The target is a DksA C4-type domain-containing protein from Kribbella, possibly just one domain of it.

Target sequence: MTHQISAADNRRLEPAQLTVLRASLYEQLLFRRQQLRDIARSADDVSGTAGARDTAAHSEIRDKLAVAARTALADTEAALARMDAGRYGGCGRCGRTISLQCLSVHPQARYCTLCQHFLVTQQ

Starting nanobody (the binder), numbered sequentially rather than by an antibody scheme: QVKLEESGGGLVQAGGSLRLSCAASGRTFILQAMGWFRQTPGKERELVAAIDLSDGSTHYADSVKGRFTISRDNAKSTVYLQMNSLKPEDTAVYYCAAAGYNPSDKYWGPGTQVTVSS

This is the structural model for those sequences.
Amino acid sequence: MTHQISAADNRRLEPAQLTVLRASLYEQLLFRRQQLRDIARSADDVSGTAGARDTAAHSEIRDKLAVAARTALADTEAALARMDAGRYGGCGRCGRTISLQCLSVHPQARYCTLCQHFLVTQQ
Amino acid sequence: QVKLEESGGGLVQAGGSLRLSCAASGRTFILQAMGWFRQTPGKERELVAAIDLSDGSTHYADSVKGRFTISRDNAKSTVYLQMNSLKPEDTAVYYCAAAGYNPSDKYWGPGTQVTVSS
């Protein structure tokens, strides 16, 4: 065994808490998938329109929204995967428990407050 | 919105101790974490110690574990770094840092010099 996951197993989320958090993640998943479909349809509509003057500005905004939505979708999918693997609620950097308060606001969180703010984004 | 001010730096002999303080003022209720970074000339700024303001959990760089202790004043938005058993390689400018909810809510103090002589 090259790695023990016992720090991840120390998360003491009750089954009811996990159920609520999973539902929240799934709702976010569906929302992000729909958001990306809507962004794609908006791009097709603008392509078919003759008025080009506002097209560049609208395209830039749509691209930024699409990037943000894809990132949020990926984070949500990764959180659901961690939950399925029994590793949800542990910090991916230091292994400490992510608080229920943090998870209630950011159920997709991969890192505890300290790692998110001071260690993961150090570069 | 948030202002940080360090104090307590100075010159000390190896084996000695110093206590750094960082007072936060302004909209401090938005802060989730505070910590200390240090930087020597020619090197990147490195995290020394950090504390989660909601649950009090801490993190330390390996090079300072067992020698440095971060703590906070519950009544004030002030954090402390107790530095014991100081070594010449601890010589650096020490910066207080604070973080809020958003990635853009990072705040830095002006820094305080710590010099440890042999």

Nothing here was measured: all structures and all effects on binding are computed predictions.

The first variant, Ala99Val/Gly100Ala, enlarged two neighbors in the binder's CDR3. Ala99 rested against the target's His117 and Phe118, and the backbone of Gly100 hydrogen-bonded to His117. The variant underperformed the starting design in silico, with no reliable binding pose. The loop may lie too close to the target helix here to take extra bulk, though either substitution could have been responsible. The starting design remained the incumbent, the best so far and the basis for the next variant.

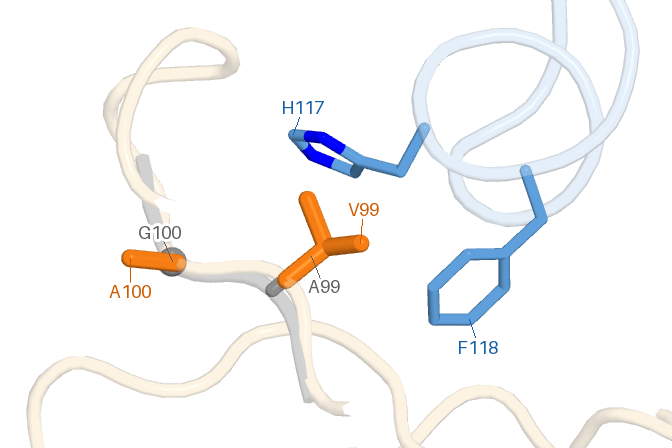
Ala99Val/Gly100Ala overlaid on the earlier pose near His117 and Phe118, with old side chains in gray, new ones in orange and target residues in blue. Throughout, dashed lines are the polar contacts of just the one model drawn; the text counts only contacts that most of the models share.

Gly35Ser/Asp52Lys altered CDR1 and CDR2 together. Gly35 only grazed the target's Phe118, whereas Asp52 hydrogen-bonded to Thr113 and lay against both it and Leu114. This pair underperformed too, and could not be placed with confidence. Trading a short acid for a long base plausibly disrupted the hydrogen bond, but the serine's share is unknown.

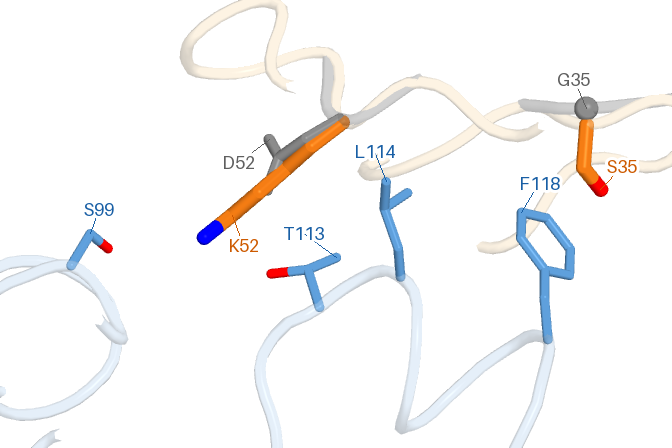
Gly35Ser/Asp52Lys overlaid on the earlier pose, with target Ser99, Thr113, Leu114 and Phe118.

Ala33Ile put a branched hydrophobic side chain on a CDR1 position that touched the target's Phe118. It ran about level with the incumbent and was not kept. In a shifted pose, Ile33 reached Thr113 and Leu114 as well as Phe118, while the binder's Tyr101 met Cys102 and Val105 and its Asn102 hydrogen-bonded to His106. However, the hydrogen bonds from Gln32 to target His117 and from Asp52 to Thr113 disappeared, as did Ala50's contact with Leu114. Gains and losses seem to have canceled.

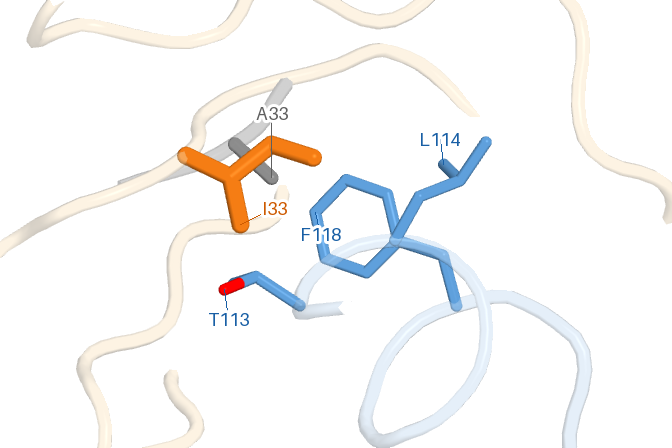
Ala33Ile with target Thr113, Leu114 and Phe118.

Asp52Met changed only the CDR2 aspartate that bonded to the target's Thr113 and touched Leu114. The variant underperformed in silico, and its position on the target was uncertain. Methionine offers hydrophobic surface but is a poor hydrogen-bond partner, which suggests that this site needed aspartate's polarity or compactness.

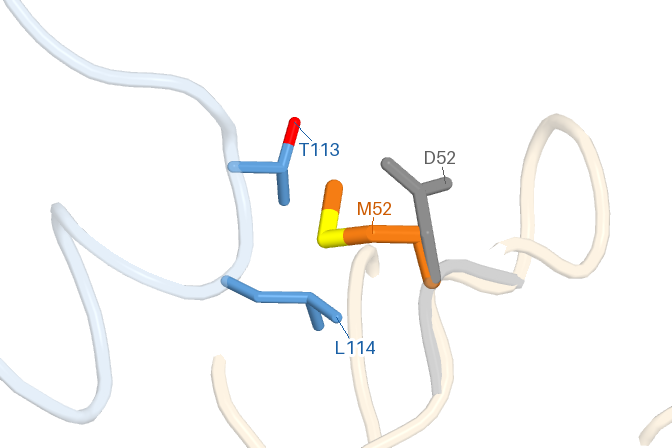
Asp52Met overlaid on the earlier pose, with target Thr113 and Leu114.

With Ala99Phe, an aromatic ring replaced the CDR3 methyl group that sat against the target's His117 and Phe118. It underperformed, yielding no trustworthy pose. Aromatic rings can stack favorably, but only where there is room, and alanine probably filled what little there was.

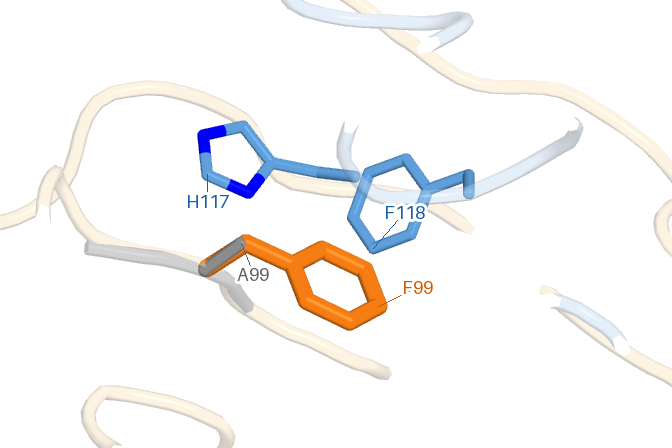
Ala99Phe overlaid on the earlier pose, with target His117 and Phe118.

Next came Ala97Tyr/Gly100Leu in CDR3, where Ala97 brushed the target's Phe118 and Gly100 made its backbone bond to His117. The pair underperformed the incumbent and lacked a convincing binding mode. Either large side chain might have crowded the helix, and leucine also restricts backbone angles that glycine allows.

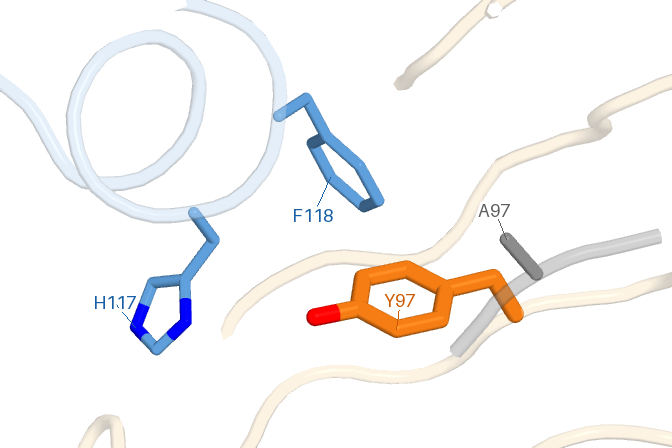
Ala97Tyr, one of the two substitutions, with target His117 and Phe118.

Ala33Phe/Gly100His placed rings at the CDR1 alanine touching the target's Phe118 and the CDR3 glycine bonded to His117. In silico it underperformed, with no dependable pose. Position 33 had tolerated isoleucine, so suspicion leaned toward the loss of Gly100, although phenylalanine may also have been too large.

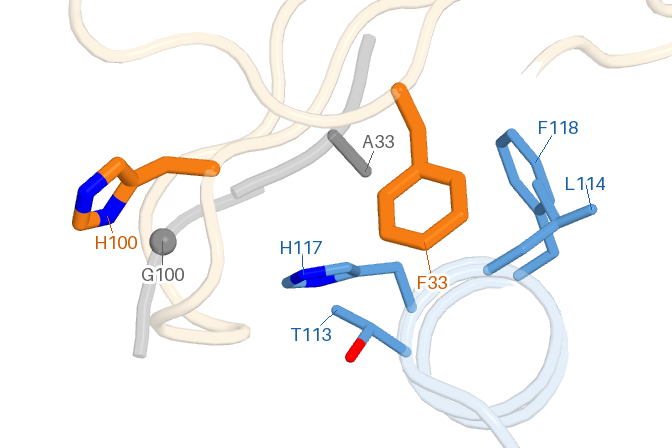
Ala33Phe/Gly100His with target Thr113, Leu114, His117 and Phe118.

Ala99Phe/Lys106Asp combined the ring at position 99, beside the target's His117 and Phe118, with a charge reversal in CDR3. Lys106 had leaned on His117 and hydrogen-bonded to its backbone. The combination underperformed and found no well-defined placement. Aspartate cannot donate a hydrogen bond to a backbone carbonyl as lysine can, but Ala99Phe had already fared poorly alone, so little was learned about position 106.

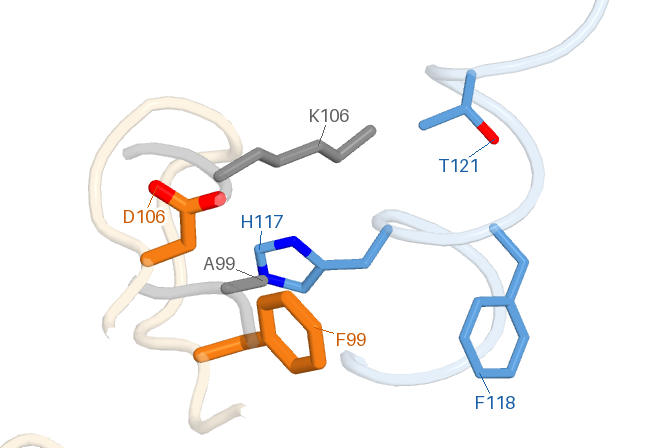
Ala99Phe/Lys106Asp with target His117, Phe118 and Thr121.

Tyr101Ile removed a CDR3 ring that made only glancing contact with the target's His106 and His117. The variant underperformed, and its pose was unreliable. Such light contacts did not explain the result, though a beta-branched residue may have altered the loop's shape.

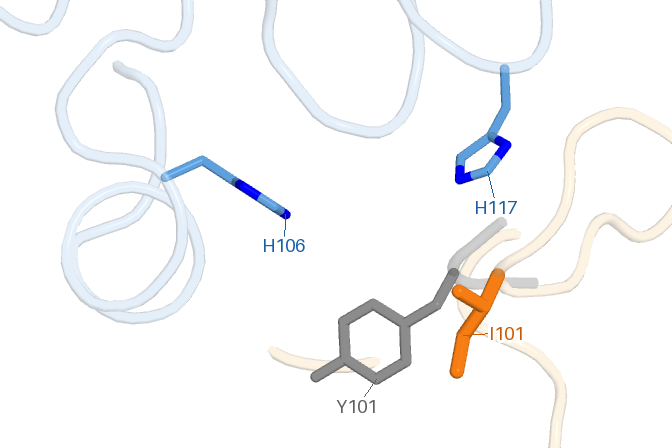
Tyr101Ile with target His106 and His117.

In CDR1, Gln32Arg exchanged an amide hydrogen-bonded to the target's His117 for a longer, positively charged group. It underperformed in silico and gave no credible pose. Arginine's length or charge may have been a poor fit beside the histidine.

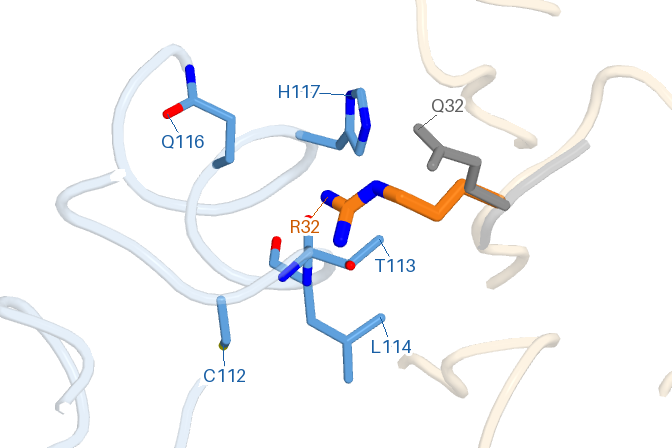
Gln32Arg overlaid on the earlier pose, with target Cys112, Thr113, Leu114, Gln116 and His117.

Tyr101Arg returned to the CDR3 tyrosine that skimmed the target's His106 and His117. Like isoleucine, arginine underperformed and left the pose unresolved. Two very different replacements with the same outcome suggested that the tyrosine mattered more than its contacts showed.

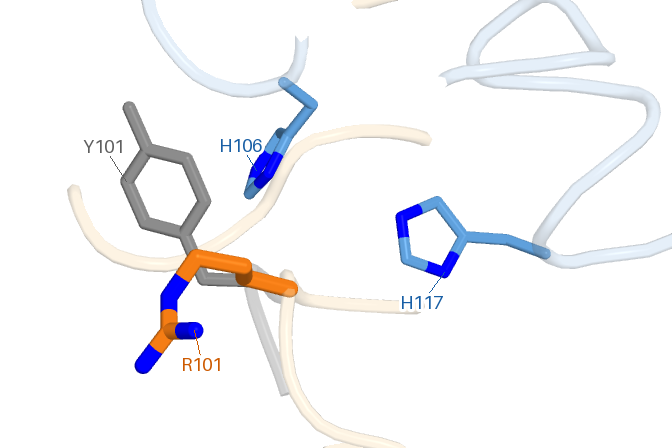
Tyr101Arg overlaid on the earlier pose, with target His106 and His117.

Gln32Lys/Met34Leu changed the CDR1 glutamine bonded to the target's His117 and a methionine at the fringe of Phe118. The pair underperformed, again without a secure pose. This was consistent with position 32 disfavoring long basic side chains, though the leucine could have contributed.

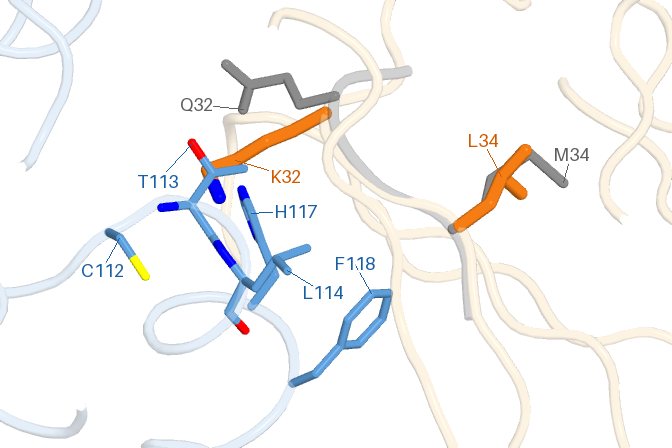
Gln32Lys/Met34Leu overlaid on the earlier pose, with target Cys112, Thr113, Leu114, His117 and Phe118.

Ala50Phe enlarged a CDR2 residue nestled against the target's Leu114 and Phe118. The incumbent outperformed it in silico, and the variant could not be positioned reliably. The chemistry suited this hydrophobic patch, so size was the likelier problem: the target's own large side chains probably needed the space that alanine left open.

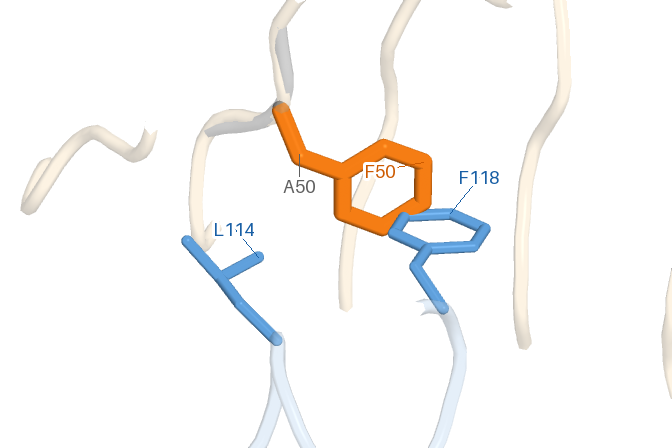
Ala50Phe overlaid on the earlier pose, with target Leu114 and Phe118.

Ser57Tyr introduced a ring at a CDR2 position that scarcely reached the target's Leu114. It outperformed the starting design by a wide margin in silico and became the incumbent. Tyr57 lay against Arg96, in a target loop, and the pose shifted. The binder's Asp52 left Thr113, hydrogen bond included, to form a salt bridge with Arg96. Gln32 gave up its bond to His117 and settled against Thr113, and Ala33 gained contact with Leu114. An aromatic face suits arginine's flat, charged end, and together with the nearby acid it probably gave the binder a second anchor beyond the helix.

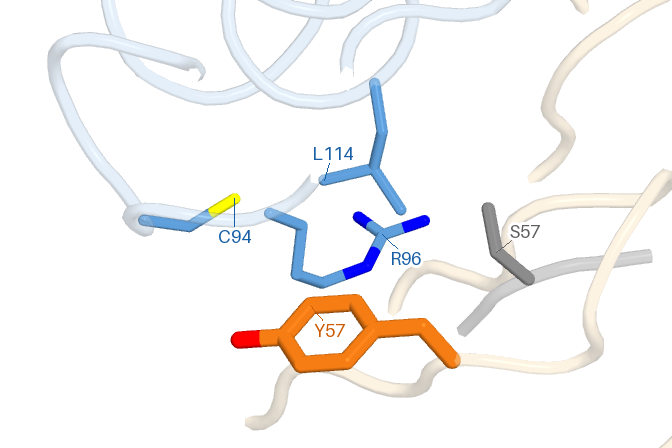
Ser57Tyr with target Cys94, Arg96 and Leu114.

On this new background, Phe29Glu made an acid of a CDR1 residue that had no consistent contact with the target. Performance was essentially unchanged, and the substitution was dropped. Glu29 made no lasting contact either, so the position apparently lay outside the interface.

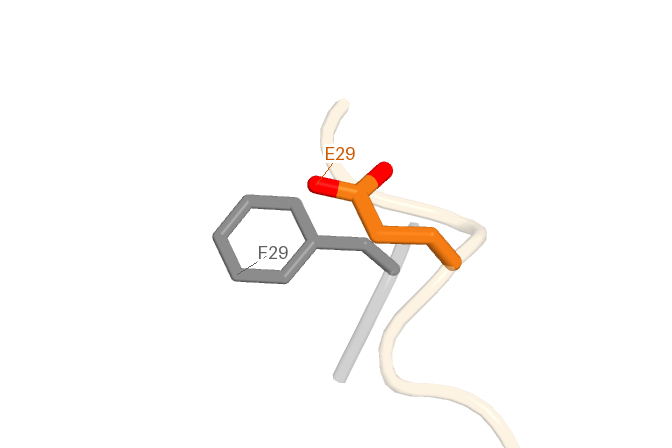
Phe29Glu, with no target residue near enough to be drawn.

Gln32Glu/Ala99Leu altered the CDR1 glutamine now resting on the target's Thr113 and the CDR3 alanine against His117 and Phe118. It underperformed the incumbent heavily in silico. Locally both residues looked productive: Glu32 hydrogen-bonded to the target's Ser99 and Thr113, and Leu99 added Thr113 to the alanine's contacts. Elsewhere, though, Ala33 lost Phe118, Gly100 lost its backbone bond to His117, and Tyr101 lost a contact with Cys102. Given the other enlargements at position 99, leucine may have wedged the loops away from the helix, but the glutamate was not tested separately.

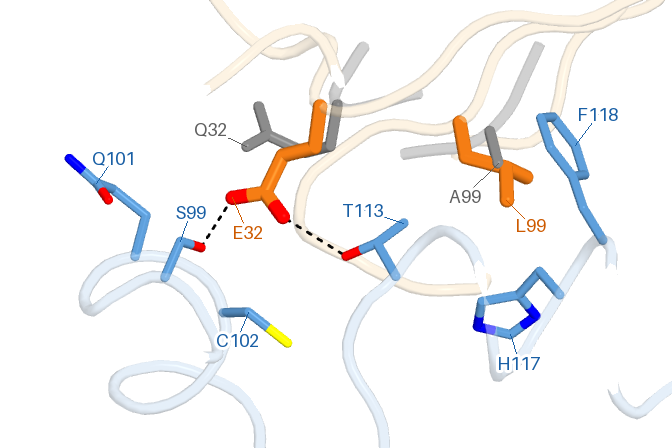
Gln32Glu/Ala99Leu with target Ser99, Gln101, Cys102, Thr113, His117 and Phe118.

Met34Ser shortened the CDR1 methionine that lightly touched the target's Phe118. It roughly matched the incumbent and was not adopted. Ser34 was just as marginal a contact, while Ala33 picked up Thr113 and Ala99 lost Phe118. This side chain seemed to contribute little to the interface.

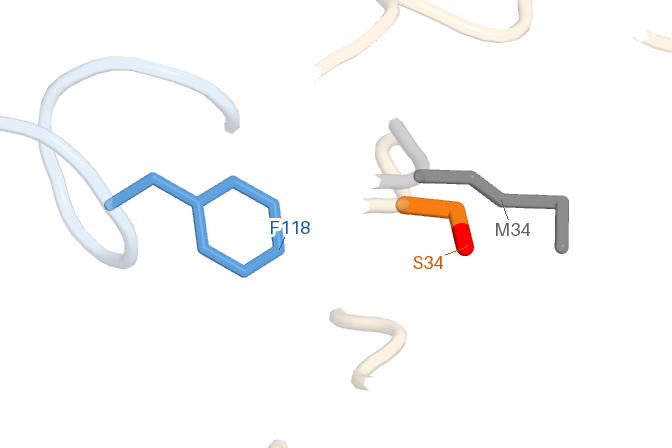
Met34Ser with target Phe118.

Gln32Gly/Ser54Asp removed the CDR1 side chain lying on the target's Thr113 and added an acid at a CDR2 position with no stable target contact. The pair outperformed the incumbent in silico and replaced it. Asp54 sat against the target's Ser99 and hydrogen-bonded to it. Gly32 hardly reached Thr113, but neighboring Ala33 now made that contact. A carboxylate is a good acceptor for a serine hydroxyl, and glycine may have let CDR1 settle closer, but the benefit could not be assigned to either alone.

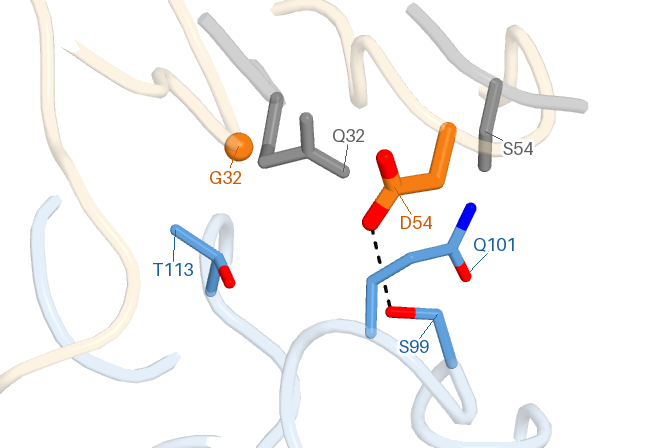
Gln32Gly/Ser54Asp with target Ser99, Gln101 and Thr113.

The best design overall thus carried Gln32Gly/Ser54Asp/Ser57Tyr. It far outperformed the starting nanobody in silico, although its interface was predicted with only moderate confidence.

Final sequence: QVKLEESGGGLVQAGGSLRLSCAASGRTFILGAMGWFRQTPGKERELVAAIDLDDGYTHYADSVKGRFTISRDNAKSTVYLQMNSLKPEDTAVYYCAAAGYNPSDKYWGPGTQVTVSS

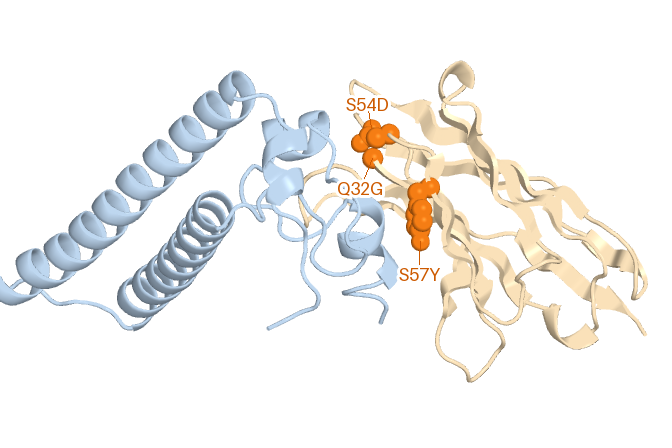
The whole final complex, with the target in pale blue, the binder in pale orange and the side chains that differ from the start as orange spheres.

The predictions favored a binder that made room for the target's helix at Thr113, Leu114, His117 and Phe118. The binder's small Ala33, Ala50, Ala97 and Ala99 lined this site, with framework Phe37 and Leu47 against Phe118 and His59 against Leu119. His117 took hydrogen bonds from the backbones of Gly100 and Asn102, and its own backbone bonded to Lys106. Alongside, Tyr101 covered the target's Gln101, Cys102 and Val105, and Pro103 met His106.

The clearest predicted gain came at the target's Arg96, which favored an aromatic residue at binder position 57 and formed salt bridges with Asp52 and Asp55 in the final design. Nearby, the target's Ser99 paired with a short acceptor at position 54.

The predictions argued against enlarging Ala50 or Ala99, replacing Asp52 or Tyr101, and putting a long basic residue at position 32. Every variant that lost Gly100 also underperformed, though always with a second substitution. Overall, they favored keeping the center of the interface small and snug, and adding aromatic and acidic contacts at its CDR2 edge.